The starting design is an antibody Fv that sits against a mostly helical face of a bacterial STAS domain-containing protein. All structures and binding effects here are predictions from computer-built interfaces, not measurements.

Target sequence: MPDLEMNGNLIQFKGELNEELVKDLKDLILAKQDFPEEVILDLTELEGIGVMGIQTILAVRENLMKHKSGLKLKMKEEMEPMLAWMGLNWLKEESSA

Starting design: VH: EVQLQQSGAEVVRSGASVKLSCTASGFTITSYAIHWVKQRPEKGLEWIGWILPGFNPIYVPKFQGKATMTADTSSNTAYLQLSSLTSEDTAVYYCNAFQHPPGELFDYWGQGTLVTVSA VL: DIVMTQSQKFMSTSVGDRVSITCKASQNINNYLAWYQQKPGQSPKLMIYSASTRYTGVPDRFTGSGSGTDFTLTISNMQSEDLADYFCQQLFKPPLTFGAGTKLELK

Residues are numbered sequentially along each chain, and those marked heavy or light belong to the antibody. Target Trp85 lies between the two chains, surrounded by heavy His35 and Phe98 and light Ala34, Leu46, Tyr49 and Leu91. Beside it, target Met86 rests against heavy Ala33 and Trp50. Heavy Leu52 and Phe55 cover target Gln55 on one flank, while light Tyr32 hydrogen-bonds to target Glu80 on the other. Each round mutates the parent sequence, meaning the best design so far.

## Round 1

What happens when heavy P102S puts serine into CDR-H3?

Predicted affinity is lower, and the parent sequence stays. Heavy Pro102 only grazes target Glu47, and the serine variant cannot be placed reliably on the target. So faint a contact does not explain the loss.

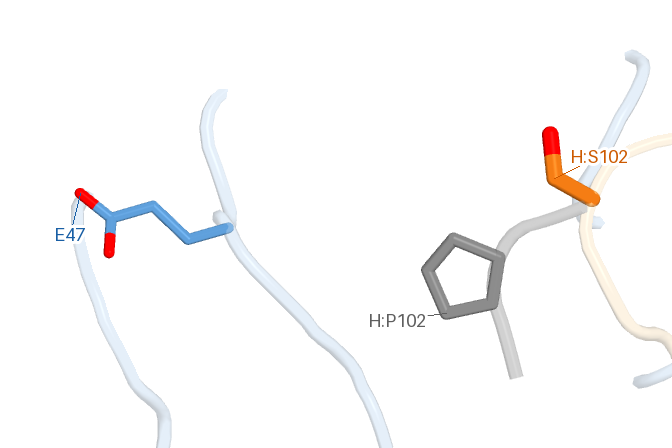
Heavy P102S near target Glu47, with the old side chain gray, the new one orange and the target blue. Dashes in these pictures mark polar contacts in a single prediction; some don't hold up in repeat predictions, and the text doesn't count them.

## Round 2

How does light P94G, in CDR-L3, affect binding?

It gives higher predicted affinity and is carried forward. Light Pro94 rests against target Gly87, whereas glycine forms a backbone-to-backbone hydrogen bond with it. Glycine's flexibility and its amide hydrogen, which proline lacks, plausibly allow this. Heavy Phe55, Phe98 and Leu105 also gain contacts with target Val51, Pro81 and Trp85, respectively.

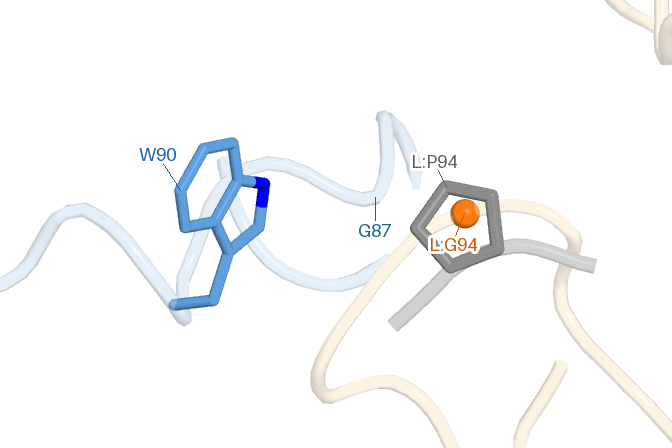
Light P94G with target Gly87 and Trp90.

## Round 3

What follows from the framework mutation light Y49L?

The variant has lower predicted affinity, so tyrosine stays. Leucine still touches target Trp85, but heavy Leu105 and light Leu46 no longer do, and heavy Trp50 loses its hydrogen bond to the target Met86 backbone. The broad aromatic ring may help seat the target against both chains.

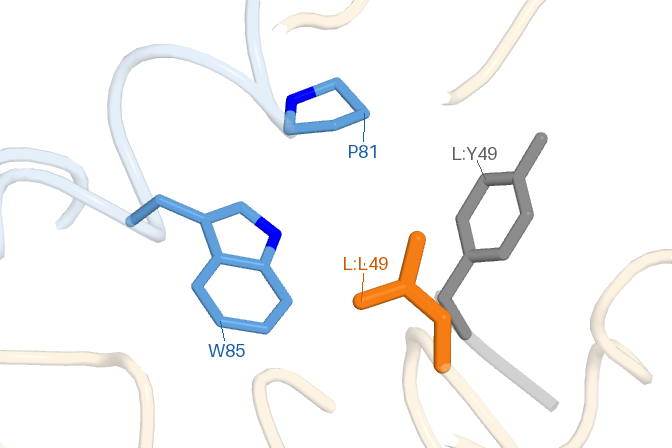
Light Y49L with target Pro81 and Trp85.

## Round 4

What does heavy F55M + light S50G do in CDR-H2 and CDR-L2?

Predicted affinity is about the same, and the parent sequence is retained. Heavy Met55 keeps phenylalanine's contact with target Gln55 but not with Val51, while light Gly50 gives up serine's glancing contact with target Pro81. These contacts seem to matter little, unless the mutations offset each other.

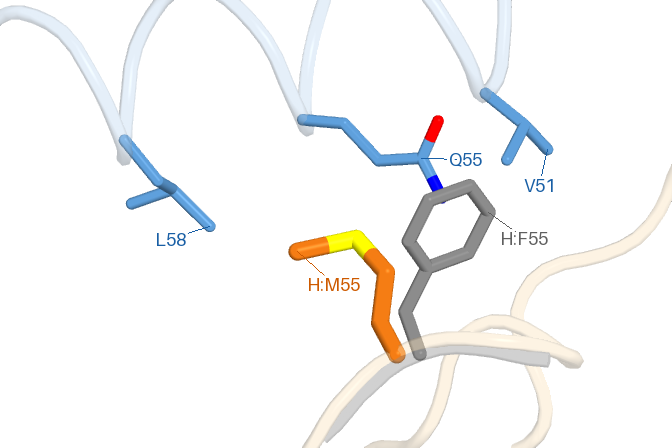
Heavy F55M with target Val51, Gln55 and Leu58.

## Round 5

How does the design fare with light L91Y in CDR-L3?

Its predicted affinity is far lower, and the mutation is dropped. Light Leu91 fits against target Ala84 and Trp85; with tyrosine, no dependable binding arrangement emerges. A longer, rigid ring probably crowds the pocket holding the tryptophan.

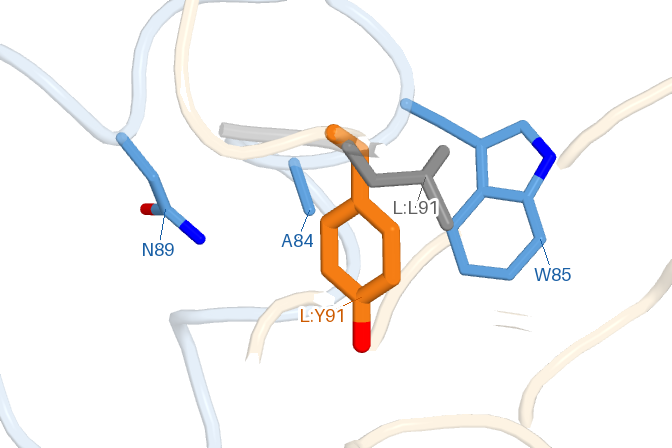
Light L91Y, overlaid on the parent's pose, with target Ala84, Trp85 and Asn89.

## Round 6

What about the same exchange further along the loop, light L96Y?

This also leaves predicted affinity much lower, so leucine remains. Light Leu96 contacts target Trp85 and Gly87 in the parent, while the variant's placement is uncertain. There may be too little room for tyrosine so near the target backbone.

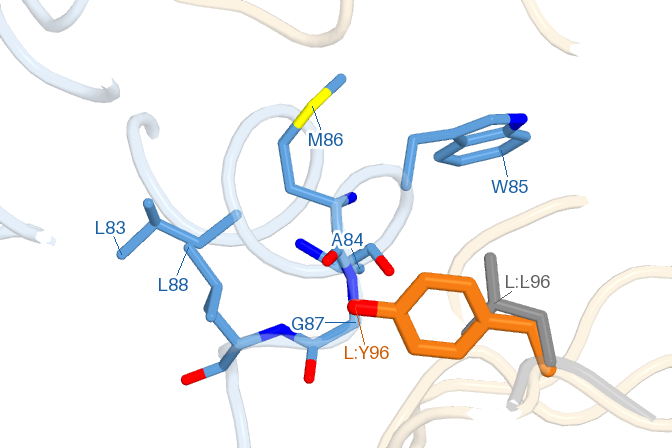
Light L96Y, overlaid on the parent's pose, with target Leu83 through Leu88.

## Round 7

What is the effect of heavy Y32F + A33V in CDR-H1?

Predicted affinity comes out lower, and neither mutation is kept. Heavy residue 32 still skims target Val51, and heavy residue 33 still meets target Met86. Nearby, heavy Leu52 gains contact with target Met86 while heavy Phe55 loses target Val51. Valine's extra bulk might shift the fit, but the mutations are not tested separately.

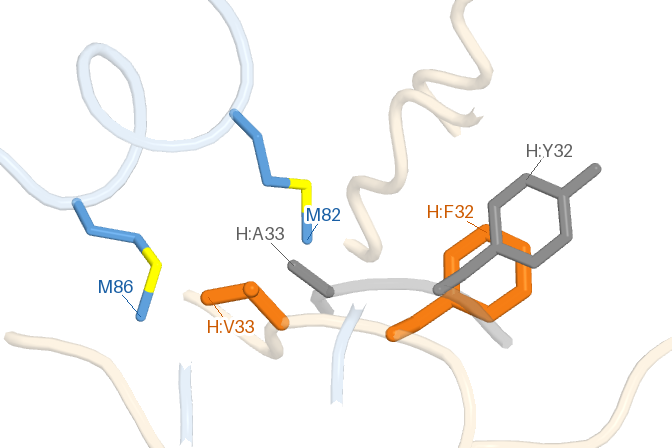
Heavy Y32F + A33V with target Met82 and Met86.

## Round 8

How does heavy F98L + light G94H compare with the parent sequence?

It is far lower in predicted affinity and is set aside. In the parent, heavy Phe98 lies against target Pro81, Met82 and Trp85, and light Gly94 hydrogen-bonds to target Gly87. The variant yields no trustworthy model of the complex. Losing the aromatic ring, the glycine's flexibility or both could be responsible.

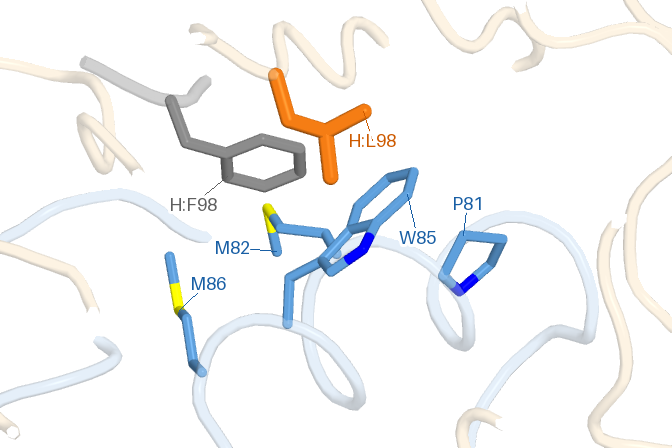
Heavy F98L with target Pro81, Met82, Trp85 and Met86.

## Round 9

What results from heavy S31D + P101I, in CDR-H1 and CDR-H3?

Predicted affinity is higher, and both mutations join the parent sequence. Heavy Asp31 brushes target Val51 just as serine does, and neither proline nor isoleucine at heavy position 101 holds a consistent target contact at this stage. The contacts leave the gain unexplained.

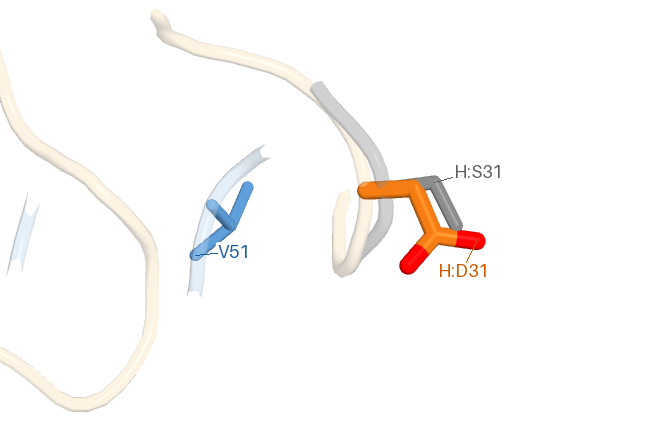
Heavy S31D with target Val51.

## Round 10

What happens when heavy P102K + light K93S adds a lysine to CDR-H3 and removes one from CDR-L3?

The pair brings higher predicted affinity and is adopted. Where heavy Pro102 hardly reaches target Glu47 and Gly48, lysine forms salt bridges with target Glu16 and Glu47. Light Ser93 gives up the old lysine's contact with target Trp90.

Elsewhere, heavy Gln99 settles against target Gly50 and hydrogen-bonds to the target Val51 backbone, and heavy Leu52 trades target Val51 for Met86. Heavy Phe98 loses target Pro81, and light Phe92 loses a backbone-to-backbone bond with target Asn89. Pairing a positive charge with the acidic loops is a likely source of the gain, though neither mutation is isolated.

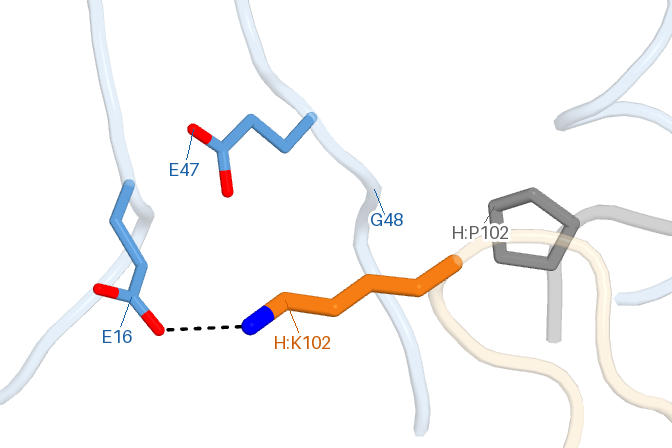
Heavy P102K with target Glu16, Glu47 and Gly48.

## Round 11

Where does heavy D31L + F98M leave the design?

Predicted affinity is much lower, so the parent sequence stands. Heavy Asp31 has only a marginal contact with target Val51, whereas heavy Phe98 presses on target Met82 and Trp85. The variant cannot be positioned with confidence. Together with round 8, this suggests that a nonpolar chain cannot replace the ring, although both rounds include a second mutation.

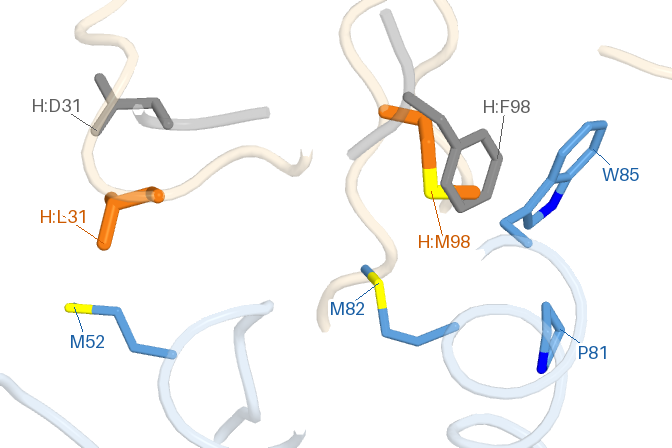
Heavy D31L + F98M with target Met52, Pro81, Met82 and Trp85.

## Round 12

How does the interface respond to two aromatic residues, light A34F + L96W?

The result is far lower predicted affinity, and both are discarded. Light Ala34 and Leu96 line the pocket for target Trp85, and the variant has no reliable bound arrangement. The larger side chains probably take up space that the target's tryptophan needs.

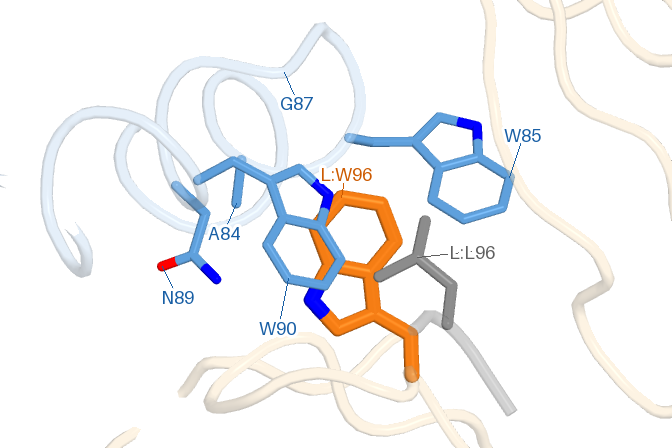
Light L96W with target Ala84, Trp85, Gly87, Asn89 and Trp90.

## Round 13

What does heavy D31Y + light Y32L change?

Predicted affinity ends up far lower, and the pair is not kept. Heavy residue 31 remains at the fringe of target Val51. Light Tyr32 hydrogen-bonds to target Glu80 and Lys92 and lies against target Glu80, Ala84 and Asn89; leucine loses the bonds and scarcely reaches that surface. The light Leu91 backbone also loses its hydrogen bond to target Asn89. Removal of the tyrosine's ring and hydroxyl looks like the main cause.

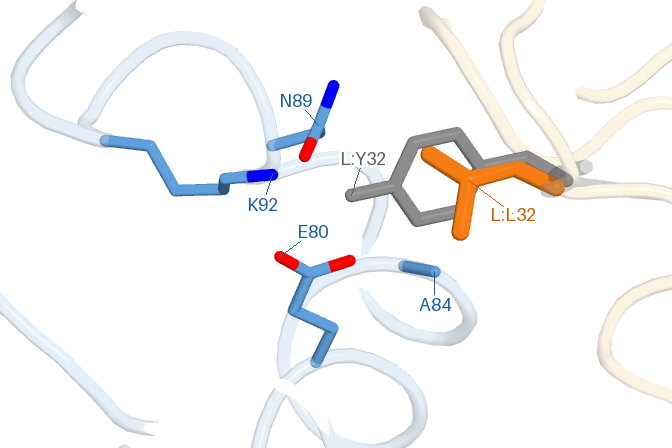
Light Y32L with target Glu80, Ala84, Asn89 and Lys92.

## Round 14

What comes of heavy Y32L + light F92M?

With much lower predicted affinity, this variant is rejected. The light Phe92 backbone hydrogen-bonds to target Asn89, which methionine merely grazes. Heavy residue 32 still brushes target Val51, but heavy Gln99 loses its hold on target Gly50 and Val51. Heavy His35 gains contact with target Met86, and the heavy Pro53 backbone bonds to target Gln55, apparently without making up the difference. Either mutation could drive the rearrangement.

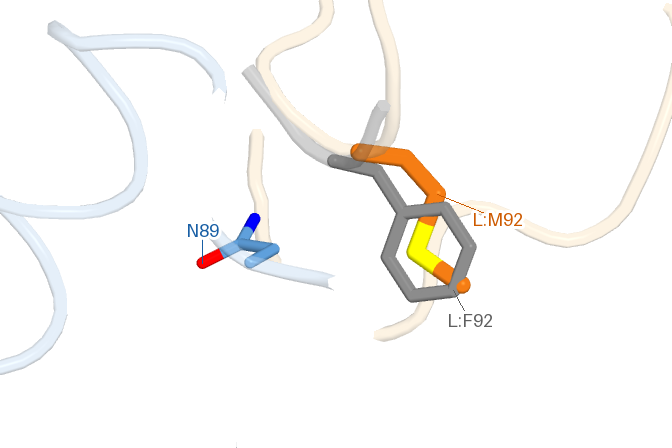
Light F92M with target Asn89.

## Round 15

How does heavy T30S + L105M turn out?

Predicted affinity is essentially unchanged, and the parent sequence is kept. Heavy Ser30 retains threonine's faint contact with target Val51 but not with Gln55. Heavy Met105 meets target Trp85 as leucine does, suggesting that either nonpolar chain can serve.

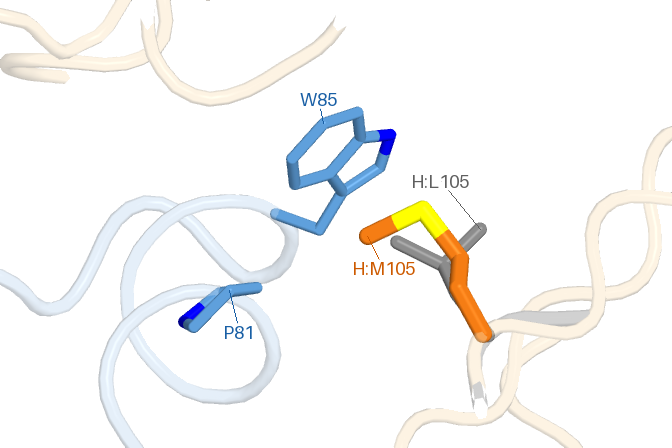
Heavy L105M with target Pro81 and Trp85.

## The final design and the target's preferences

The best design comes from round 10 and carries heavy S31D + P101I + P102K and light P94G + K93S. Its predicted affinity is far higher than that of the starting design, and its interface is modelled with moderate confidence.

Final design: VH: EVQLQQSGAEVVRSGASVKLSCTASGFTITDYAIHWVKQRPEKGLEWIGWILPGFNPIYVPKFQGKATMTADTSSNTAYLQLSSLTSEDTAVYYCNAFQHIKGELFDYWGQGTLVTVSA VL: DIVMTQSQKFMSTSVGDRVSITCKASQNINNYLAWYQQKPGQSPKLMIYSASTRYTGVPDRFTGSGSGTDFTLTISNMQSEDLADYFCQQLFSGPLTFGAGTKLELK

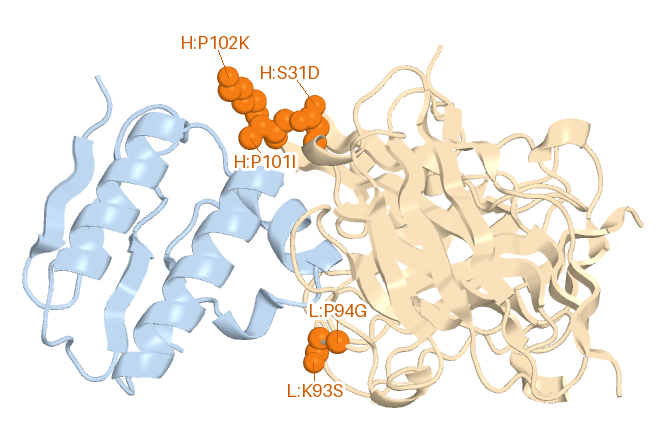
The final complex, with the target pale blue, the binder pale orange and side chains that differ from the start as orange spheres.

The predictions favor a snug pocket around target Trp85, with aromatic rings at heavy 98 and light 49, leucines at light 91 and 96, a small residue at light 34, and leucine or methionine at heavy 105. Next to it, heavy Ala33 and Trp50 accommodate target Met86.

Around this core, they favor polar partners: light Tyr32 for target Glu80 and Lys92, the backbone of light Leu91 and Phe92 for target Asn89, and heavy Lys102 for target Glu16 and Glu47. Glycine is preferred to proline at light 94. In the final model, heavy Gln99, His100 and Ile101 also lie along target Gly48 to Val51.

The predictions disfavor bulky aromatics at light 34, 91 and 96, leucine at light 49, serine at heavy 102, and removal of the rings at heavy 98 or light 32. They also argue for leaving heavy Tyr32 and Ala33 and light Phe92 alone. Preferences drawn from paired mutations are less certain than those tested singly.